Designing a minibinder against TsaE

A methionine sits in the middle of this binding site, on a strand that offers a partner both backbone hydrogen bonds and a nonpolar surface. It belongs to the target, the bacterial tRNA threonylcarbamoyladenosine biosynthesis protein TsaE.

Target sequence: MIQEVFHTSSPDETEELGRQVGALLEQGAFLALRGELGGGKTCFTRGVVQAAVPESAHLVASPTFAIMNQYPGRLPIYHFDFYRMAGEADIDDLGFTEYLQGDGVCIVEWSERLEGLLPDDHLRISFHDAGDDRRRIIMEARGPSSEILLSRLLRRIQDDKISLT

Starting binder, 64 residues: RRLVPVRVYYDPERDVYRVGDRELDPEEFNRTVLPRFPRRLRRFVRRLLRRGPNAIQVPEEVDR

A model of the two together, with the target as the first chain:
């Protein structure tokens, strides 16, 4: 397991971190987002979609009242928010784990609700408030593909001479 | 043409899916909307929608 910490000072920086991740996504990637409401998860997700599937960037919205949003494109993204689901057993009963072998990219907000159902290989991204518009974002690579993704992210950020740590 | 998000839910009393302003019976929904998802996600979508007041959003083309 590899872990890195990123610091952002504004929503624009959080969105840019999302774009850096989105530019590196491949089919089968799973992003498990954690953190409180208003912590930057949707802002980050907007960045991801902007980079990975720019034709769908205008569709990105908080899935507050919908459990899933679809962003179609060459690398389709399925964006879930389980905030309103009762718990892991309910989510498992719906067959959520079947798409662990599916196509596209999965982004899950409130992934704490289904930790036992997450695929073995995923990138966990935790959002913590650091005052004002600042955020502390912890990424944990849980598996070999996610480790490669995180390593490439770190190299990409250093090459762009942007410090988000 | 441009895509906008539309809300999708199931009405159990009328046995229809609502897709924005349209109503689709289950056979039409399974034939025209479910295939827009990966095969392994279709069971999740169908079960989620039929399990109560749950919704999803899908992109739809909007004519001008």
């Amino acid at each position: 397991m590899i872990q890195e910490v990123f610091h952002t000072s504004s929503p624009d920086e959080t969105e840019e971190l999302g774009r850096q991740v989105g530019a590196l996504l491949e089919q089968g990637a799973f992003l498990a987002l954690r953190g409180e409401l208003g912590g930057g998860k949707t802002c980050f997700t907007r960045g991801v979609v902007q980079a990975a599937v720019p034709e769908s960037a205008h569709l990105v919205a908080s899935p507050t009242f919908a459990i899933m949003n679809q962003y179609p494109g060459r690398l389709p993204i399925y964006h879930f928010d389980f905030y309103r689901m009762a718990g892991e057993a309910d989510i498992d009963d719906l067959g959520f784990t079947e798409y662990l072998q599916g196509d596209g990219v999965c982004i899950v907000e409130w992934s704490e609700r289904l930790e036992g159902l997450l695929p073995d290989d995923h990138l966990r991204i935790s959002f913590h408030d650091a005052g004002d518009d600042r955020r502390r974002i912890i990424m944990e690579a849980r598996g070999p593909s996610s480790e490669i993704l995180l390593s490439r992210l770190l190299r990409r950020i250093q090459d762009d001479k942007i410090s988000l740590t | 043409r441009r895509l906008v998000p539309v809300r999708v839910y199931y009405d159990p009393e009328r046995d229809v899916y609502r897709v924005g302003d349209r109503e689709l019976d289950p056979e039409e929904f399974n034939r025209t909307v479910l295939p827009r998802f990966p095969r392994r996600l279709r069971r999740f979508v169908r079960r989620l929608l039929r399990r109560g007041p749950n919704a999803i959003q899908v992109p739809e083309e909007v004519d001008r």

All structures and binding outcomes here are computed, and none has been measured.

In the starting model, binder residues 55 to 59, mostly in strand 4, run alongside target residues 67 to 70, which include that methionine, Met68. The binder's helix 2 lays Leu41, Phe44 and Leu48 across a neighbouring hydrophobic patch that includes target Tyr78, Phe80, Phe82, Leu94, Phe96 and Tyr99, while its arginines reach the acidic rim. Each candidate is made from the best design so far, the working design, and compared with it.

1. With V4W+I56P, the binder likely ranks far below the working design. Binder Val4, in strand 1, only grazes target Leu59, while Ile56, in strand 4, rests on target Met68. The candidate cannot be placed reliably, so its contacts are unknown. Proline lacks a backbone NH and may distort the pairing strand, but the bulky tryptophan could also contribute.

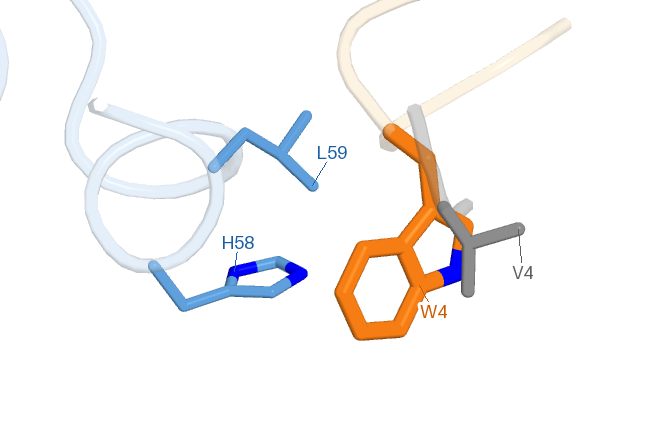
V4W beside target His58 and Leu59, with the old side chain gray, the new one orange and target residues blue. Only one of the repeated predictions is pictured each time, with dashes for its possible hydrogen bonds; the description keeps to bonds found in a majority of the models.

2. Where R47S+L48F is made, predicted affinity slips. In helix 2, Arg47 hydrogen bonds to the backbone of target Asp93 and touches Leu94, and binder Leu48 lies against target Ile67 and Leu94. No dependable pose emerges for the candidate. Serine may be too short to reach the rim, or phenylalanine too bulky for the leucine's place.

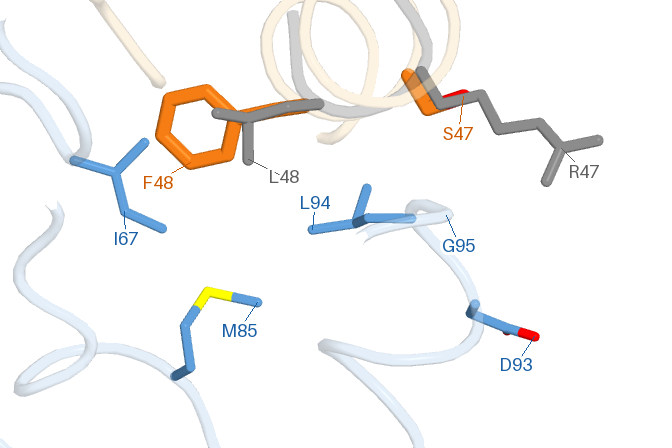
R47S+L48F with target Ile67, Met85, Asp93 and Leu94.

3. What P38L does to modelled binding is weaken it greatly. Pro38, in the binder loop before helix 2, sits against target Tyr78, and with leucine the binder's placement becomes uncertain. Proline stacks well on aromatic rings and restricts the backbone, so it may both supply a contact and position the helix.

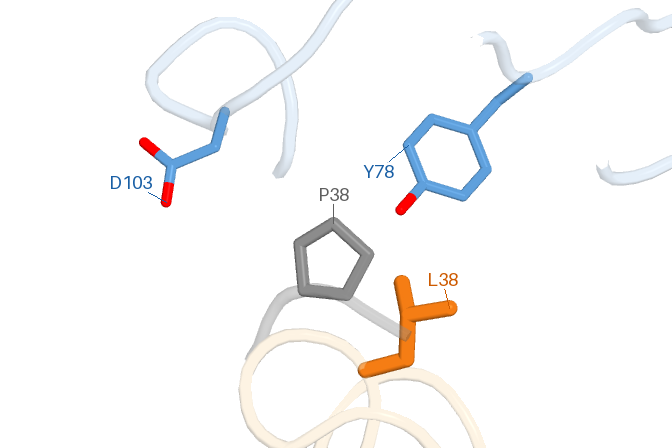
P38L laid onto the earlier design's pose, near target Tyr78 and Asp103.

4. The V45L+A55I mutant should bind the target more avidly than the working design, by prediction. In helix 2, Val45 hardly reaches target Met68, whereas the longer leucine settles against it. In the loop before strand 4, Ile55 keeps alanine's backbone hydrogen bond with target Ile67 and adds contact with Ala66. Both plausibly bury more nonpolar surface, though their shares cannot be separated. Both are carried forward.

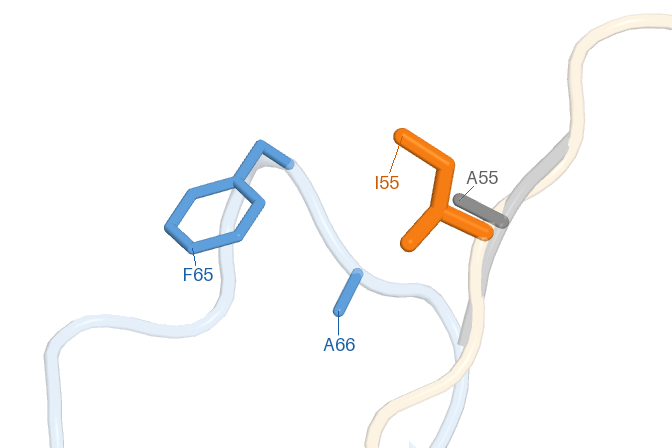
A55I beside target Phe65 and Ala66.

5. P59A probably leaves the binder holding the target more tightly, the model predicts. Pro59, in strand 4, leans on target Gln70 and Pro72. Alanine keeps the Pro72 contact and forms a backbone hydrogen bond to Gln70, so restoring a backbone NH may extend the strand pairing. Binder Gln57 shifts its packing from target Ala66 to Asn69, and binder Arg36 loses its backbone bond to Gln70. The substitution joins the working design.

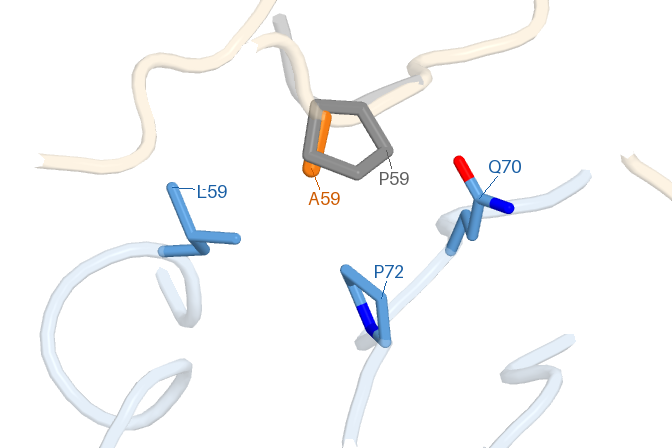
P59A with target Leu59, Gln70 and Pro72.

6. The binder bearing L3W+F37M is expected to engage the target more tightly than the working design does. In strand 1, Trp3 retains leucine's backbone bond to target His58 and its contact with Pro72, and trades Glu55 for Leu59, a more natural partner for a nonpolar ring. In the binder loop, Phe37 touches target Met68, Gln70 and Tyr78, but methionine touches only Gln70. Either substitution could account for the gain, and both are kept.

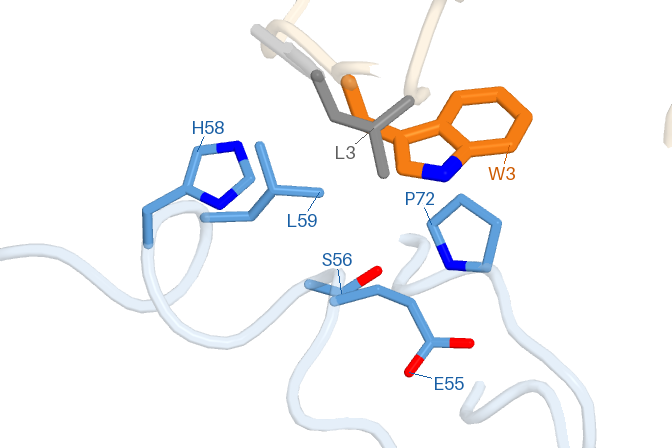
L3W among target Glu55, His58, Leu59 and Pro72.

7. With R51K+V58Q, the binder likely falls far below the working design. Arg51, in helix 2, forms a salt bridge with target Asp90 and lies along Leu94, while binder Val58 just brushes target Gln70. The candidate's pose is unresolved. Lysine keeps the charge but has less reach, and glutamine favors strands less than valine does, so either could matter.

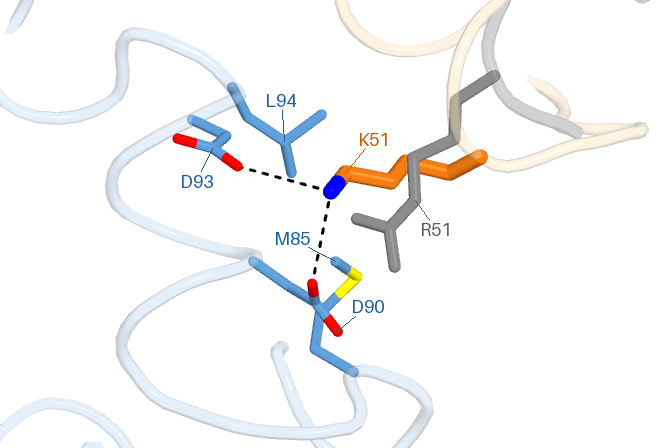
R51K near target Met85, Asp90, Asp93 and Leu94.

8. Where F44L+I56M is made, computed affinity drops steeply. Binder Phe44 nestles among target Phe80, Phe82, Leu94, Gly95 and Phe96. Leucine keeps Leu94 and Phe96 and picks up Tyr99, but loses the rest. Binder Met56 still meets target Met68, as isoleucine does, while binder Pro38, Arg51 and Ile55 lose some packing. An underfilled aromatic pocket is a reasonable explanation, although F44L is not tested alone.

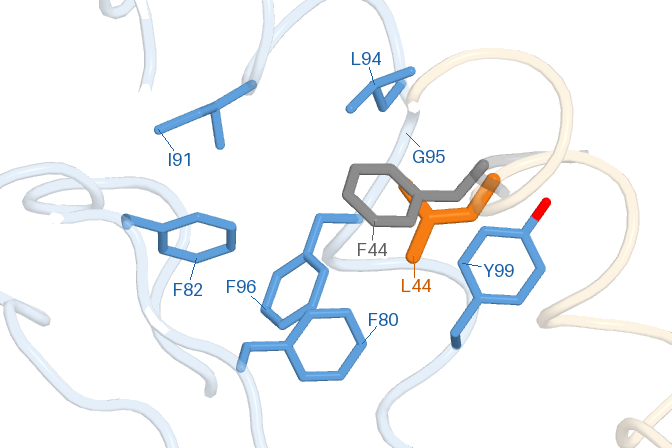
F44L among target Phe80, Phe82, Leu94, Phe96 and Tyr99.

9. The predicted effect of P38Q+L48H is to weaken binding severely. Binder Pro38 now contacts target Tyr78 and Tyr99, and binder Leu48 contacts target Ile67, Met85 and Leu94. The model offers no trustworthy arrangement for the candidate. Both substitutions put polar groups where the partners are largely nonpolar, which probably makes burial costly.

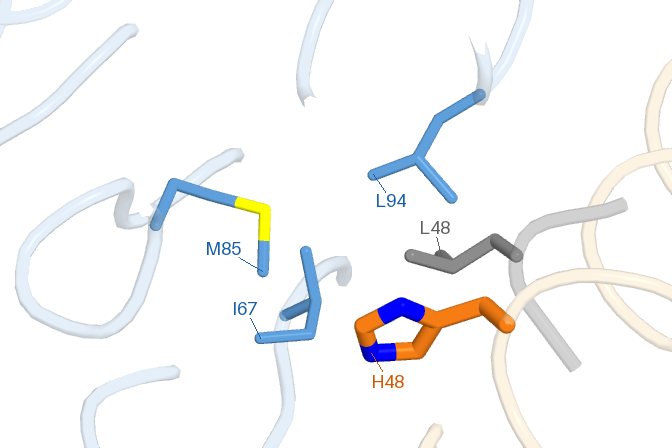
L48H with target Ile67, Met85 and Leu94.

10. The P38Y+R51M mutant is expected to bind less avidly than the working design. Tyr38 stays against target Tyr78, adds a backbone hydrogen bond to it, and exchanges Tyr99 for Gly102 and Asp103. Met51 gives up the salt bridge to target Asp90, keeps Leu94, and spreads onto Met85, Gly87 and Ala89. Binder Arg36 and Asn54 gain hydrogen bonds, but Leu48 parts from target Leu94. The new contacts apparently fail to repay what is lost.

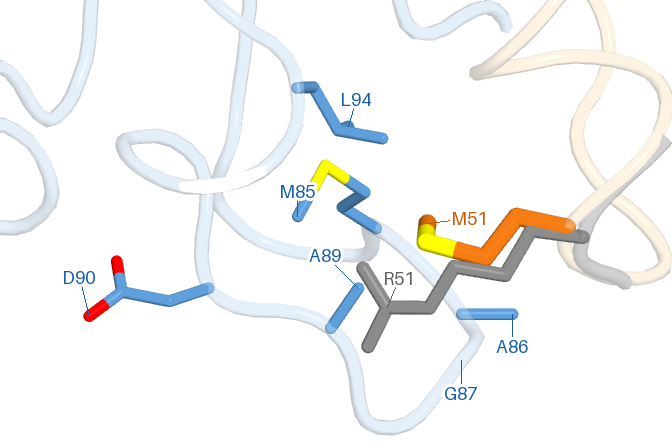
R51M near target Met85, Gly87, Ala89, Asp90 and Leu94.

11. In the model, R51K+Q57L leaves the binder holding the target far less tightly. Lys51 preserves the salt bridge to target Asp90 and the contact with Leu94. In strand 4, Leu57 keeps the backbone bonds to target Met68 and Gln70 and moves from Thr64 to Ala66, but cannot make glutamine's hydrogen bond to Asn69. That loss may matter, though R51K is also present in the poorly ranked candidate 7.

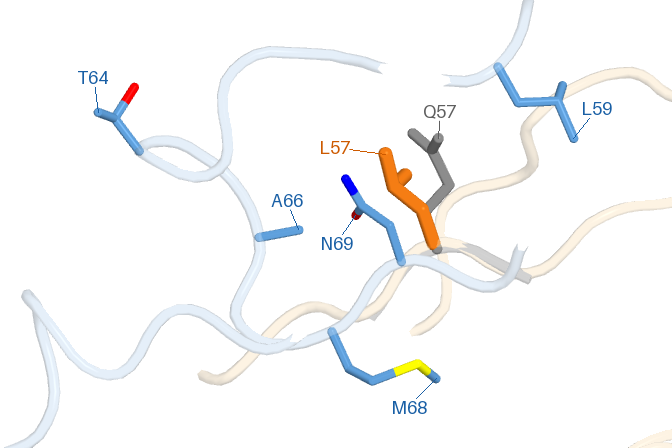
Q57L beside target Thr64, Ala66, Met68 and Asn69.

12. The binder bearing F44Y is predicted to engage the target far less tightly than the working design does. Of the target pocket around Phe44, tyrosine retains only Phe96. Binder Pro38 and Leu41 also lose target Tyr99, and binder Arg43 loses its salt bridge with target Glu98. The pocket seems to lack room or a partner for the hydroxyl, and the disturbance spreads along the helix.

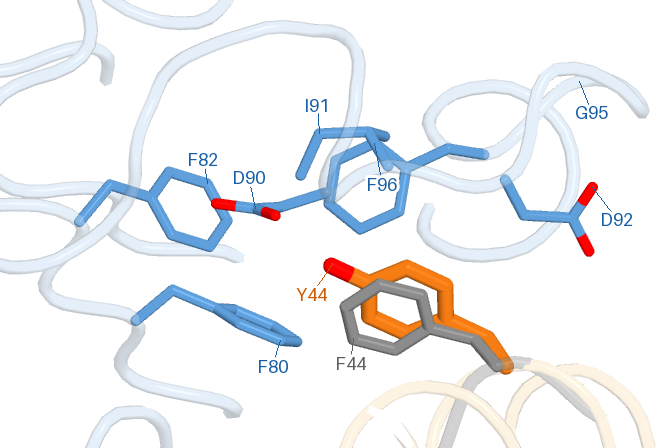
F44Y with target Phe80, Phe82, Gly95 and Phe96.

13. With L41D, the binder likely ranks far beneath the working design. Leu41, in helix 2, lies against target Tyr78, Phe80 and Tyr99, and the aspartate version has no reliable placement. Burying a carboxylate among these rings would strip away its water without offering a countercharge, a probable cause of the drop.

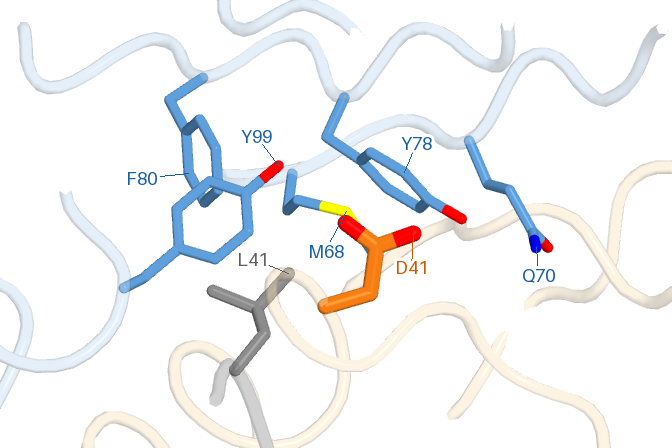
L41D laid onto the earlier design's pose, with target Tyr78, Phe80 and Tyr99.

14. Where M37Y is made, predicted affinity falls sharply. Binder Met37 touches only target Gln70, while tyrosine also reaches Met68 and Tyr78, much as the original phenylalanine does. The contacts do not explain this result, and touching more of the target is no guarantee of improvement.

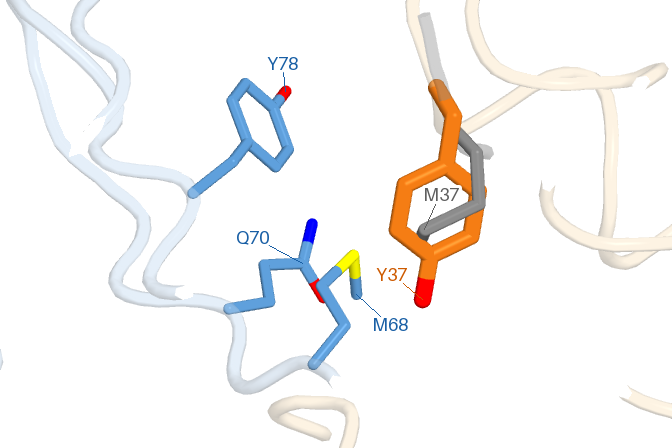
M37Y beside target Met68, Gln70 and Tyr78.

15. What F44Y+R47K does to computed binding is weaken it greatly. Tyr44 here touches only target Leu94 and Tyr99, away from the pocket's phenylalanines. Lys47 loses arginine's contact with target Leu94 and finds no lasting replacement, and the bridge from binder Arg43 to target Glu98 breaks again. Since F44Y alone causes a large drop, the cost of R47K is unclear.

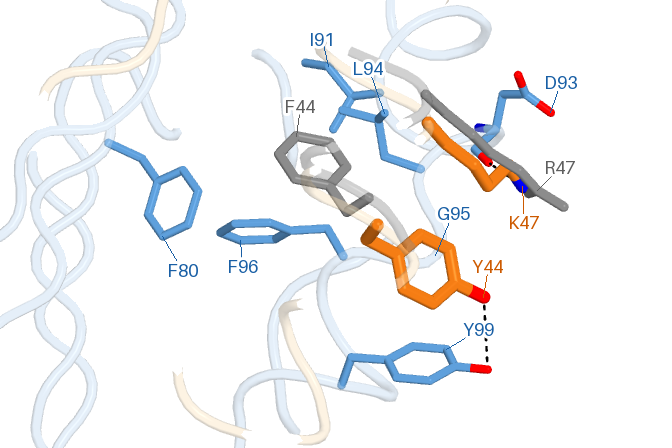
F44Y+R47K among target Phe80, Asp93, Leu94, Phe96 and Tyr99.

16. The R47H+Q57E mutant should, as modelled, bind less avidly than the working design. His47 still touches target Leu94, and Glu57 keeps the backbone pairing but loses the hydrogen bond to target Asn69. Among other shifts, binder Arg51 gains a salt bridge with target Asp93, while binder Pro38 and Leu41 lose target Tyr99. As with Leu57, the missing side-chain donor may contribute, but neither substitution is isolated.

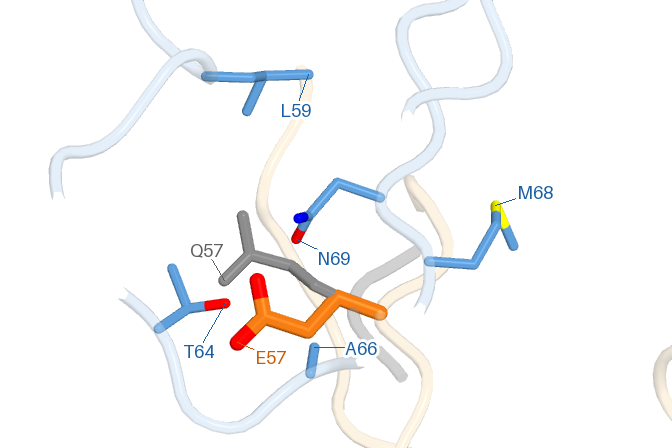
Q57E near target Thr64, Ala66, Met68 and Asn69.

17. Q57W+V58Y is predicted to leave the binder gripping the target much less tightly. Trp57 keeps the backbone pairing and lies against target Ala66 and Asn69, without glutamine's hydrogen bond to the latter. Tyr58, like valine, scarcely meets target Gln70. The larger rings seem to bring little that could offset the lost polar contact.

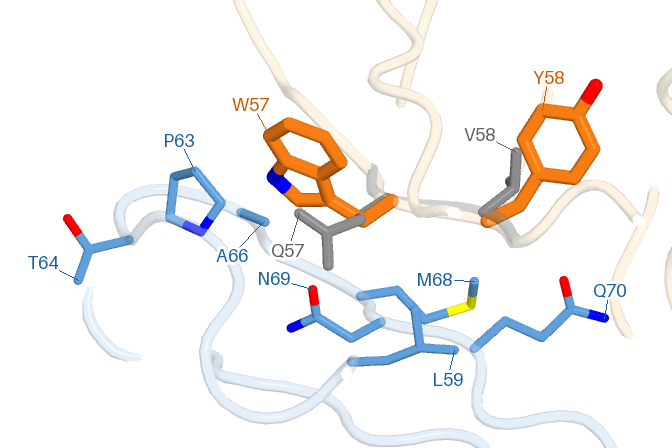
Q57W+V58Y with target Ala66, Met68, Asn69 and Gln70.

18. The binder bearing R7E+L41M is expected to engage the target far less tightly than the working design does. Arg7, in strand 1, hydrogen bonds to the backbone of target Thr64, whereas glutamate makes no consistent contact. Met41 keeps target Tyr78 and Tyr99 but swaps Phe80 for Met68. The lost bond, the altered packing or a charge reversal against an acidic site could each be responsible.

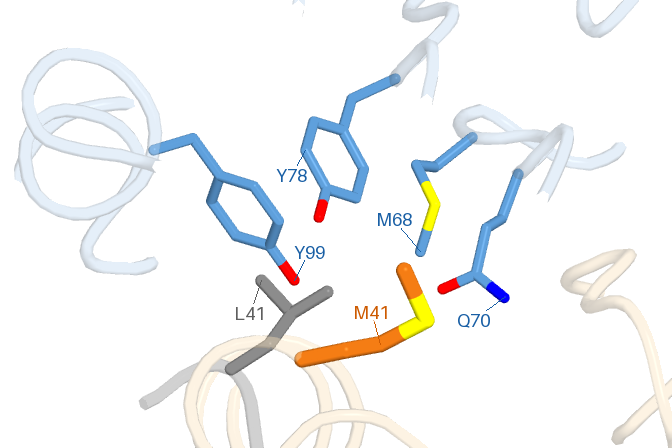
L41M, with the old binder laid onto the new pose, near target Met68, Tyr78 and Tyr99.

19. With L41Y, the binder likely ranks below the working design. Tyr41 retains target Tyr78 and Phe80, but both it and binder Pro38 lose target Tyr99, while binder Arg40 gains target Gly102. A ring appears to suit this spot better than aspartate's charge, yet to fit less well than leucine.

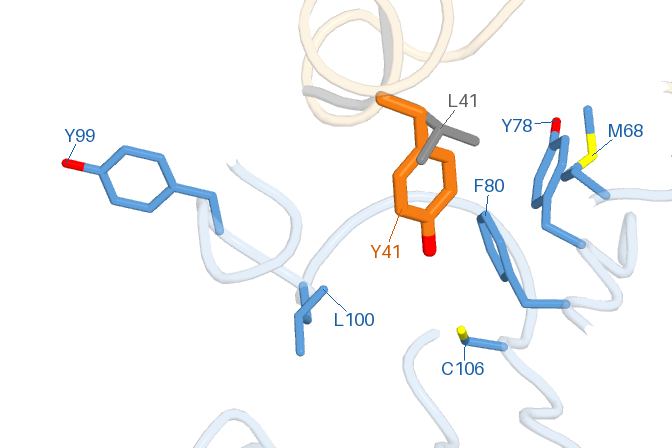
L41Y among target Met68, Tyr78, Phe80 and Tyr99.

The best design overall is candidate 6, carrying L3W+F37M+V45L+A55I+P59A. It ranks far above the start, and its interface is predicted with confidence.

Final sequence: RRWVPVRVYYDPERDVYRVGDRELDPEEFNRTVLPRMPRRLRRFLRRLLRRGPNIIQVAEEVDR

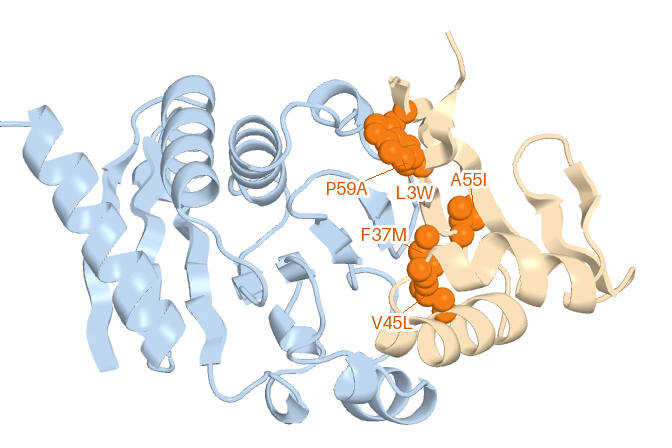
The final complex, with the target pale blue, the binder pale orange and side chains that differ from the start as orange spheres.

The predictions favor a binder that combines a closely fitted hydrophobic helix with strand pairing. On the helix, they favor Phe44 in the target's phenylalanine pocket and Leu41 against target Tyr78, Phe80 and Tyr99, with Pro38 in the preceding loop. Single substitutions support each of these. Nonpolar Leu48 near target Ile67, and Arg47 and Arg51 at the acidic rim, also appear preferred, although that evidence comes from paired substitutions.

Along the binder's strand, the predictions favor alanine over proline at 59, where the backbone can bond to target Gln70, and apparently an amide at 57 to bond with target Asn69. Larger nonpolar side chains at binder positions 3, 45 and 55 accompany the gains, as does methionine at 37, each as part of a pair. The predictions argue against a hydroxyl or a smaller side chain at 44, a negative charge or a ring at 41, tyrosine at 37, replacing Pro38, and proline in the pairing strand.